Side-chain replacements in a nanobody designed against a RelE/ParE family toxin

The target is a type II toxin-antitoxin system RelE/ParE family toxin from Collinsella, or possibly one domain of it: MTYRIRVVPALTERLGEITTYIRDDLGLPKSASMLYDDLEAKFAVIEEFPRAYMVDKDASRAIGEEIRGVSIRSFKLLYWIDDAEQTVLAFAILFRGEDPKALSKNTFLL

The starting binder is this nanobody: DVQLQASGGGSVQAGGSLRLSCVASQNIVIFYEMGWYRQVPGSQRERVALIRFRRTDYAGSVEGRFTISRDNAKNSIYLQMNNLKPEDSAVYYCRAEQWDTYWGQGTQVTVSS

Folding the sequences together gives this model.
Amino acid sequence: MTYRIRVVPALTERLGEITTYIRDDLGLPKSASMLYDDLEAKFAVIEEFPRAYMVDKDASRAIGEEIRGVSIRSFKLLYWIDDAEQTVLAFAILFRGEDPKALSKNTFLL
Amino acid sequence: DVQLQASGGGSVQAGGSLRLSCVASQNIVIFYEMGWYRQVPGSQRERVALIRFRRTDYAGSVEGRFTISRDNAKNSIYLQMNNLKPEDSAVYYCRAEQWDTYWGQGTQVTVSS
């Protein structure tokens, strides 16, 4: 039984900016490709086992919901689980060590 | 707005191969459920192949002969069609879905005996 993963538009845009920066500005197309590969692998795990990755306590406190995080190379992807709809909402990606205090419930209400 | 451009259709004899391509106007193919559908006149569109992350799904009639793939860097998906049969003749459509569903224009595939 798999969950459907939905990605908020802001995350789609941010990931595009990150991969373009790595590939074009840094001149590291292999590193950008590896980011895509890692993301694919982690999403494949999440859709089968949405609770496979740990709760992010700081993000959960900032948002007021149970938020989980998974490492994607040097970043952390944040997501929320909606069991009633059997969906996972991926809504933010933070540079590792970045402070989640700017996050709020509006972050994943779209 | 997401725009999808499908290409690679054409005429081929039975047993031949074709490769369809679909390019998205935005950086979406890694995030969306992407796929190929086909339609013959007088019928509903039918699913041919879907891809979502590392999962693929095929209609039984094409399994083992068709392969869907994705190139995230090129924001594209492909359909490799091998051992084509006359019953594979149809207009093939690219589809992307997450919040909304988007369709490309069709590309005609004609397989002659």
């Amino acid at each position: 039984m798999t969950y459907r993963i939905r990605v908020v538009p802001a995350l789609t845009e941010r990931l595009g900016e990150i991969t373009t920066y790595i590939r074009d500005d840094l001149g590291l197309p292999k590193s950008a490709s590896m980011l895509y590969d890692d993301l694919e692998a982690k999403f494949a795990v999440i859709e089968e086992f949405p609770r496979a990755y740990m709760v992010d306590k700081d993000a959960s406190r900032a948002i007021g919901e149970e938020i989980r995080g998974v490492s994607i190379r040097s970043f952390k992807l944040l997501y929320w689980i909606d069991d009633a709809e059997q969906t996972v909402l991926a809504f933010a990606i933070l540079f590792r060590g970045e402070d989640p205090k700017a996050l709020s419930k509006n972050t994943f209400l779209l | 707005d997401v725009q999808l451009q499908a290409s690679g259709g054409g005429s081929v004899q039975a047993g031949g191969s074709l490769r369809l391509s679909c390019v998205a106007s935005q950086n979406i193919v890694i995030f969306y459920e992407m796929g190929w559908y086909r339609q013959v006149p007088g019928s509903q569109r039918e699913r041919v192949a879907l891809i979502r992350f590392r999962r693929t799904d095929y209609a039984g009639s094409v399994e083992g002969r068709f392969t869907i793939s994705r190139d995230n860097a090129k924001n594209s998906i492909y359909l490799q069609m091998n051992n084509l049969k006359p019953e594979d003749s149809a207009v093939y459509y690219c589809r992307a879905e997450q919040w909304d569903t988007y369709w490309g224009q069709g590309t005609q595939v004609t397989v002659s005996s």

The site combines a strand, running through the target's Arg4, Ile5, Arg6 and Val7, with helices that carry Thr12, Tyr36, Glu40, Phe43 and Glu47. Residues are numbered sequentially along each chain, not by an antibody scheme. All structures and binding effects here are computed, and none is an experimental finding. Each mutant is built on the incumbent, the best design so far, and compared with it.

The first replacement, Ile30 to Phe in CDR1, is predicted to bind worse. The isoleucine rests against the target's Tyr36, Leu39 and Glu40. A rigid ring may be harder to fit there, but the mutant has no reliable modelled pose to show it.

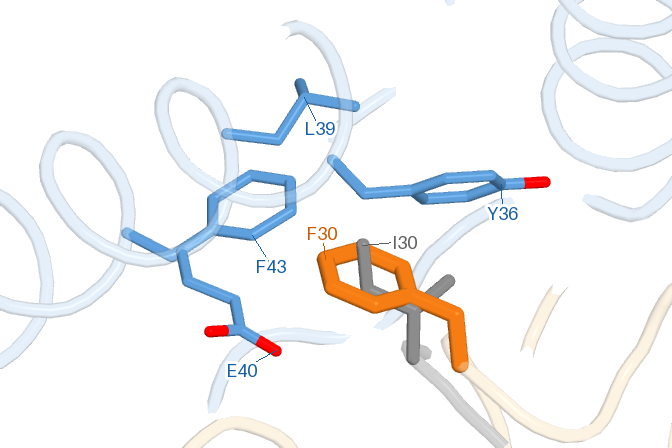
Ile30 to Phe near the target's Tyr36, Leu39, Glu40 and Phe43, with the old side chain gray, the new one orange and target residues blue. The close-ups each come from a single predicted structure, whose polar contacts are dashed; the text follows the consensus of the predictions, so the two can differ.

Arg52 to Gly, in CDR2, is predicted to impair binding. The arginine forms a salt bridge with the target's Glu47 but also lies near the like charge of Arg4. Glycine removes attraction and repulsion together and may loosen the loop, though its pose is uncertain.

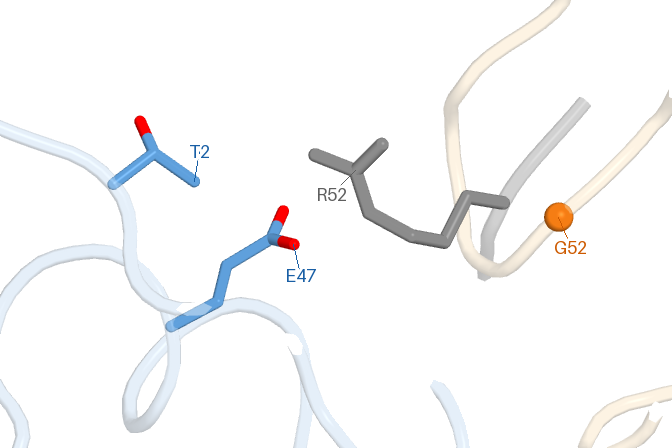
Arg52 to Gly, with the target's Thr2 and Glu47.

For Gln98 to Tyr, in CDR3, the predicted effect is strongly negative. The glutamine lies against the target's Arg6 and Val7, hydrogen bonding to Arg6 through its own backbone and also to the backbone of Val7. The mutant cannot be placed with confidence, but a ring seems a poor substitute for a slender polar chain along this strand.

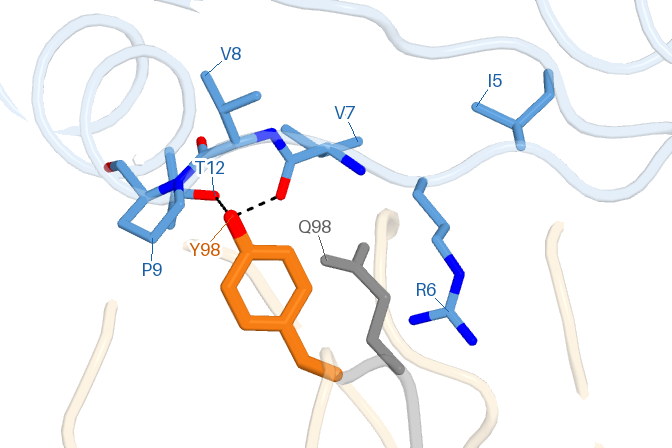
Gln98 to Tyr beside the target's Ile5 through Pro9 and Thr12.

Glu97 to Pro, also in CDR3, ranks far worse. Glu97 has no steady contact with the target, so lost contacts do not explain this. Proline restricts the backbone and lacks an amide hydrogen, which could disturb how the loop presents Gln98 and Trp99.

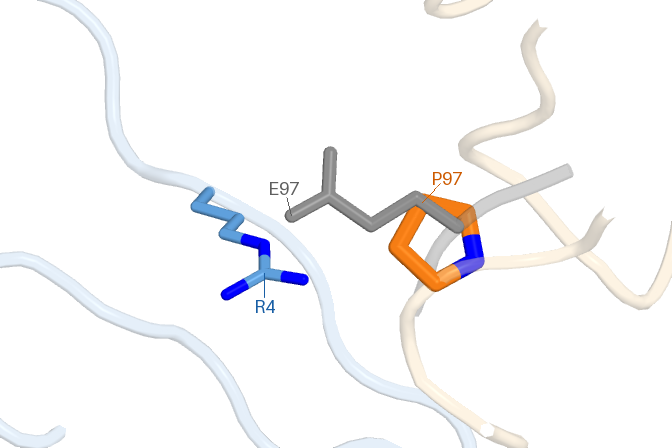
Glu97 to Pro, with the target's Arg4.

Combining Ile30 to Phe with Phe53 to Tyr is predicted to be deleterious. Phe53, in CDR2, sits against the target's Ile5, Phe43 and Glu47, and tyrosine brings a hydroxyl to this partly nonpolar patch. No dependable pose emerges, and because Phe30 already ranks worse alone, the tyrosine's share is unclear.

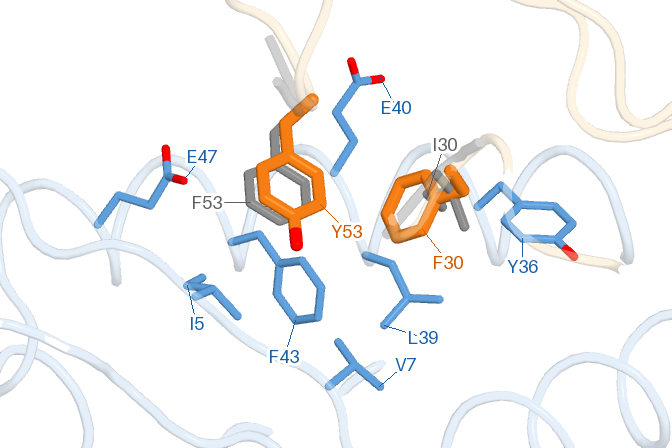
Ile30 to Phe and Phe53 to Tyr among target residues including Ile5, Tyr36, Phe43 and Glu47.

With Glu33 to Trp in CDR1, the nanobody is predicted to bind worse. The glutamate pairs with the target's Arg4, and a large neutral ring cannot make that salt bridge. Its loss is a plausible cause, although the new geometry is unresolved.

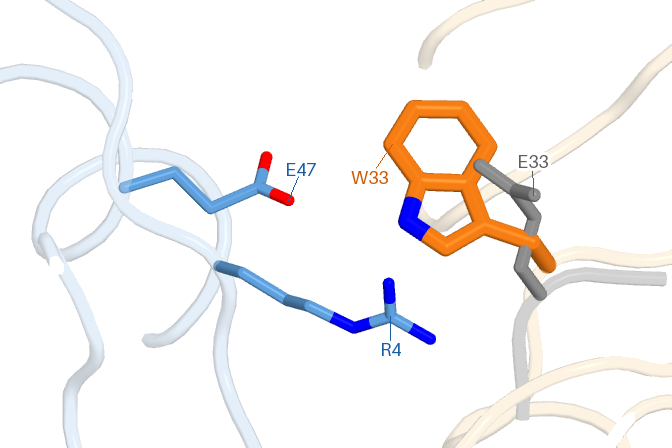
Glu33 to Trp, with the target's Arg4 and Glu47.

Arg54 to Tyr, in CDR2, has a negative predicted effect. The arginine hydrogen bonds to the backbone of the target's Asp37 and touches Ala41. This acidic helix probably suits a flexible positive side chain better than a ring, but there is no trustworthy mutant pose to check.

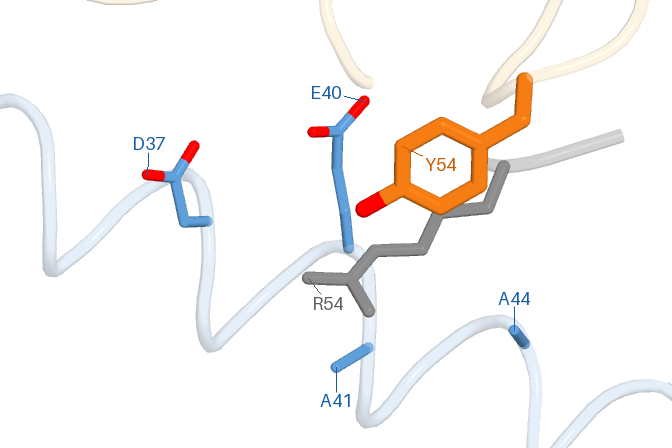
Arg54 to Tyr by the target's Asp37, Glu40, Ala41 and Ala44.

Ile30 to Phe together with Arg52 to Glu is predicted to bind far better, and becomes the incumbent. Glu52 gives up the salt bridge to the target's Glu47 and forms one with Arg4, turning a repulsion into an attraction. Phe30 keeps the isoleucine's partners and also reaches the target's Phe43. Nearby, the binder's Asn27 gains hydrogen bonds to Thr20 and the Gly16 backbone, its Arg54 moves from Asp37 to Glu40, and its Phe31 leaves Leu39 and Phe43. Since Phe30 alone ranks worse than the start, the charge reversal is the likely driver, though the two may cooperate.

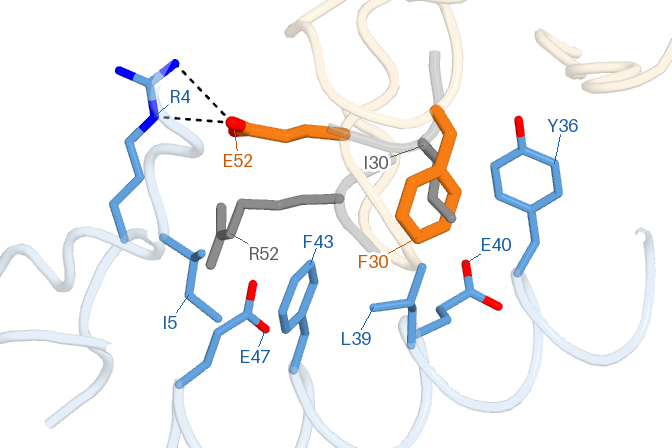
Ile30 to Phe and Arg52 to Glu, with target residues including Arg4, Tyr36, Phe43 and Glu47.

Phe53 to Tyr paired with Arg54 to Gly ranks worse. Tyr53 stays against the target's Ile5 and Phe43 and adds a hydrogen bond to Glu47. Gly54 offers Glu40 only a backbone hydrogen bond, where the arginine had a salt bridge and packed against Glu40 and Ala44. The binder's Asn27 also loses its new hydrogen bonds. Either replacement could be responsible.

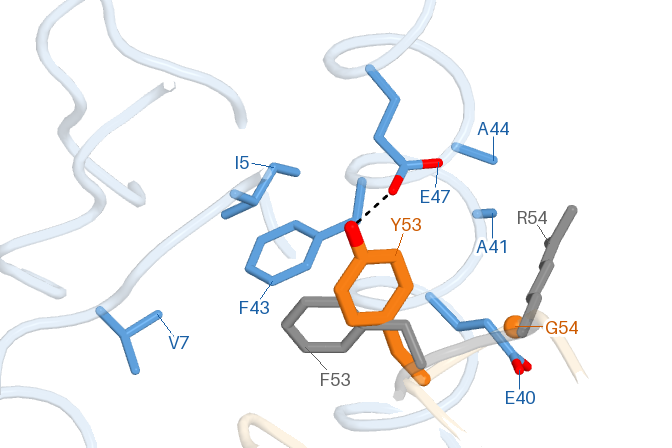
Phe53 to Tyr and Arg54 to Gly, with target residues including Ile5, Glu40, Phe43, Ala44 and Glu47.

Ile28 to Gln in CDR1, made along with Arg55 to Tyr in CDR2, is predicted to impair binding severely. Ile28 only grazes the target's Thr12, whereas Arg55 holds a salt bridge to Glu47. Losing that charge pair is the more obvious cost, but the pose is uncertain and the two effects cannot be separated.

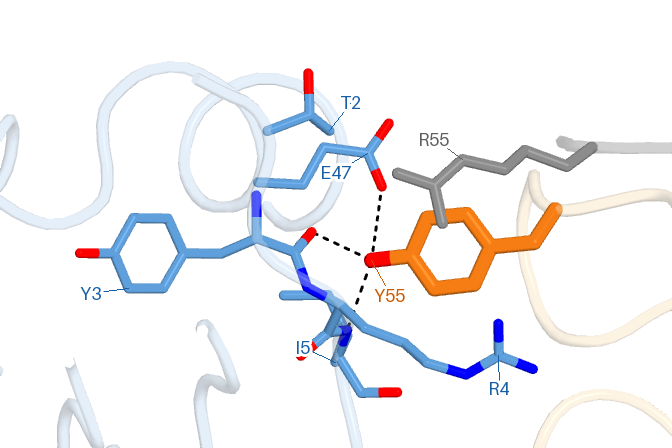
Arg55 to Tyr, with the target's Thr2 through Ile5 and Glu47.

Gln98 to Thr is predicted to be strongly deleterious. The backbone hydrogen bond to the target's Arg6 survives, but the glutamine's additional hydrogen bond to that residue goes, and the binder's Trp99 loses its bond to the Val7 backbone. With both a short branched residue and a large ring faring badly, the strand appears to favor glutamine's reach and flexibility.

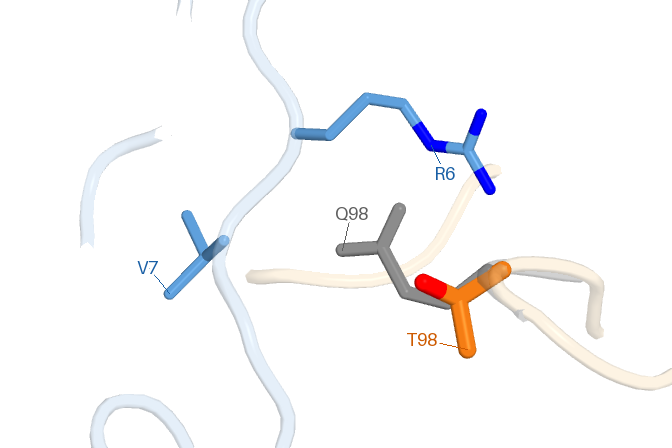
Gln98 to Thr beside the target's Arg6 and Val7.

Phe30 to Leu is predicted to improve binding, and the mutant takes over as incumbent. Of the ring's partners on the target, Tyr36, Leu39, Glu40 and Phe43, leucine keeps only Glu40. The rest of CDR1 adjusts: Asn27 meets the target's Tyr36 and loses its bonds to Gly16 and Thr20, Ile28 settles on Thr12, and Phe31 trades Thr12 for Ile5. A smaller side chain may let the whole loop sit better, even though it touches less itself.

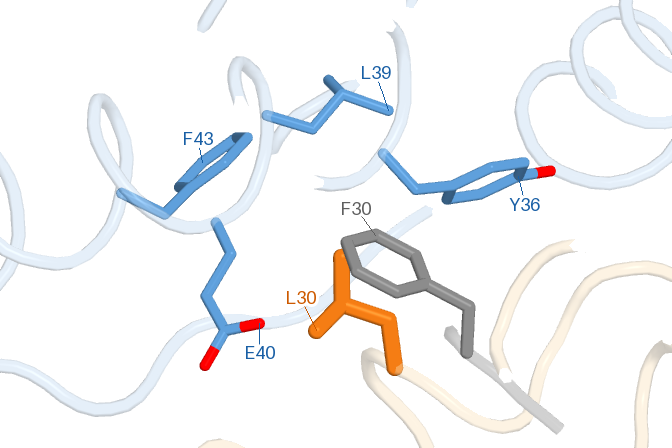
Phe30 to Leu, with the target's Tyr36, Leu39, Glu40 and Phe43.

The predicted effect of Asn27 to Ser, in CDR1, is positive, so it is carried forward too. Asparagine packs against the target's Gly16 and Tyr36 and hydrogen bonds to Tyr36, while serine retains just the hydrogen bond. No added contact explains the gain, though serine may make that bond with less crowding.

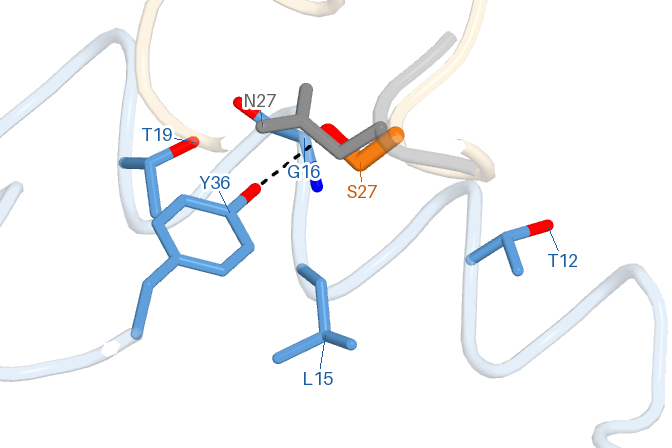
Asn27 to Ser among the target's Thr12, Leu15, Gly16, Thr19 and Tyr36.

Returning Glu52 to Arg ranks far worse. The salt bridge switches from the target's Arg4 back to Glu47. CDR1 shifts as well: Leu30 and Phe31 pick up some packing, but Ser27 loses the target's Tyr36, Ile28 loses Thr12 and Phe31 loses Ile5. This single replacement isolates the value of Glu52. Pairing with Arg4 seems to matter more than pairing with Glu47, which the binder's Arg55 already serves, and glycine at position 52 could do neither.

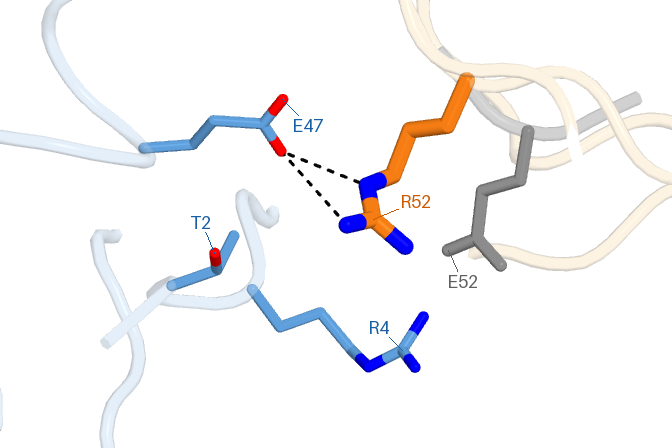
Glu52 to Arg, with the target's Thr2, Arg4 and Glu47.

Leu30 to Phe plus Gln98 to Thr is predicted to bind much worse. The pair replaces the leucine resting on the target's Glu40 and the glutamine bonded to Arg6 and Val7, and yields no credible pose. The result agrees with the earlier single comparisons at both positions.

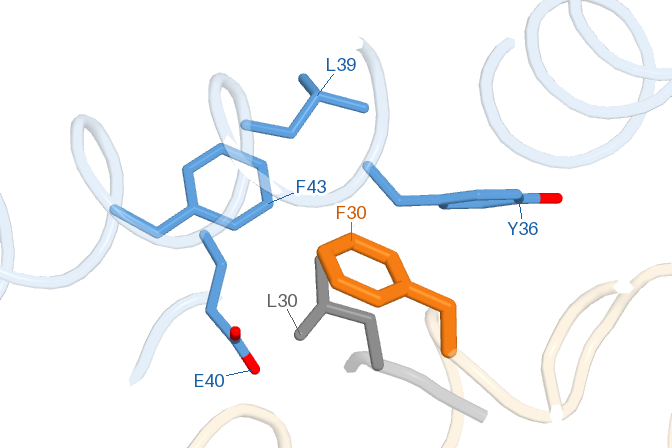
Leu30 to Phe, with the target's Tyr36, Leu39, Glu40 and Phe43.

Phe53 to Tyr on its own has a large negative predicted effect. Phenylalanine nestles among the target's Ile5, Glu40, Phe43, Ala44 and Glu47. Tyrosine adds hydrogen bonds to the backbone of Glu40 and Ala44 but no longer touches Ile5. The hydroxyl finds partners here, as it did alongside Gly54, yet they may not repay the cost of taking it out of water and fitting it in.

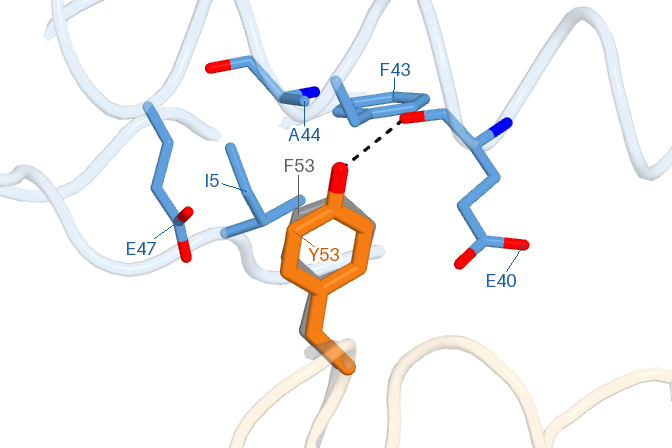
Phe53 to Tyr among the target's Ile5, Glu40, Phe43, Ala44 and Glu47.

Tyr32 to Thr, in CDR1, also ranks much worse. The tyrosine merely brushes the target's Val7 and Thr12, too little to account for the drop, and the mutant's pose is unresolved. The ring may instead support the shape of the nanobody's loops.

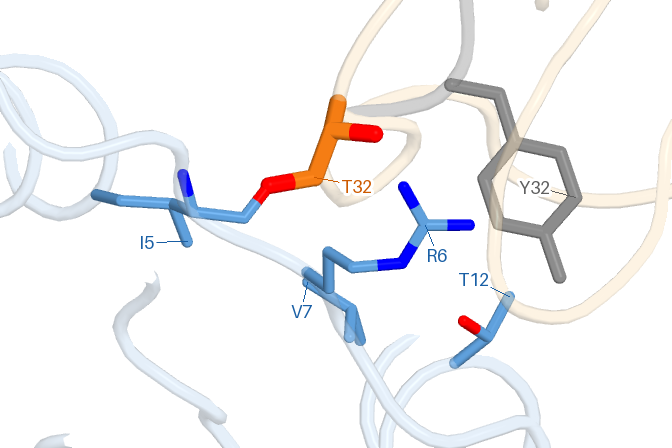
Tyr32 to Thr near the target's Ile5, Arg6, Val7 and Thr12.

The best design overall carries Asn27 to Ser, Ile30 to Leu and Arg52 to Glu. It is predicted to bind far better than the start, with a confidently modelled interface: DVQLQASGGGSVQAGGSLRLSCVASQSIVLFYEMGWYRQVPGSQRERVALIEFRRTDYAGSVEGRFTISRDNAKNSIYLQMNNLKPEDSAVYYCRAEQWDTYWGQGTQVTVSS

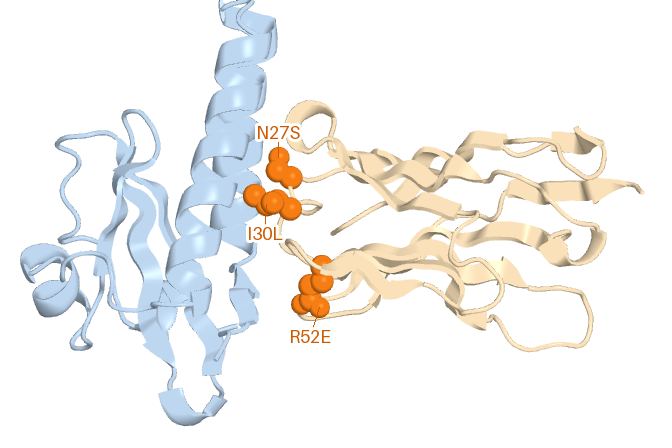
The final complex, with the target pale blue, the binder pale orange and the side chains that differ from the start as orange spheres.

The predictions favor a binder that matches this target's charges locally. Glutamate at binder position 52 should face the target's Arg4, while arginines at 54, 55 and framework position 70 meet Glu40 and Glu47. Phe53 and Phe31 cover the nonpolar patch around the target's Ile5 and Phe43. Gln98 hydrogen bonds along Arg6 and Val7, and Trp99 beside it reaches Pro9, Leu89 and Leu110, although positions 31, 70 and 99 were never varied. Against the helices, modest side chains do best, with serine at 27 bonding to the target's Tyr36 and leucine at 30 resting on Glu40.

The same predictions argue against a positive charge near the target's Arg4, a hydroxyl on the binder's ring at 53, aromatic replacements at 30, 33 and 54, and tyrosine or threonine at 98. They also favor keeping the binder's Tyr32 and avoiding proline at 97, since residues that hardly touch the target can still matter greatly.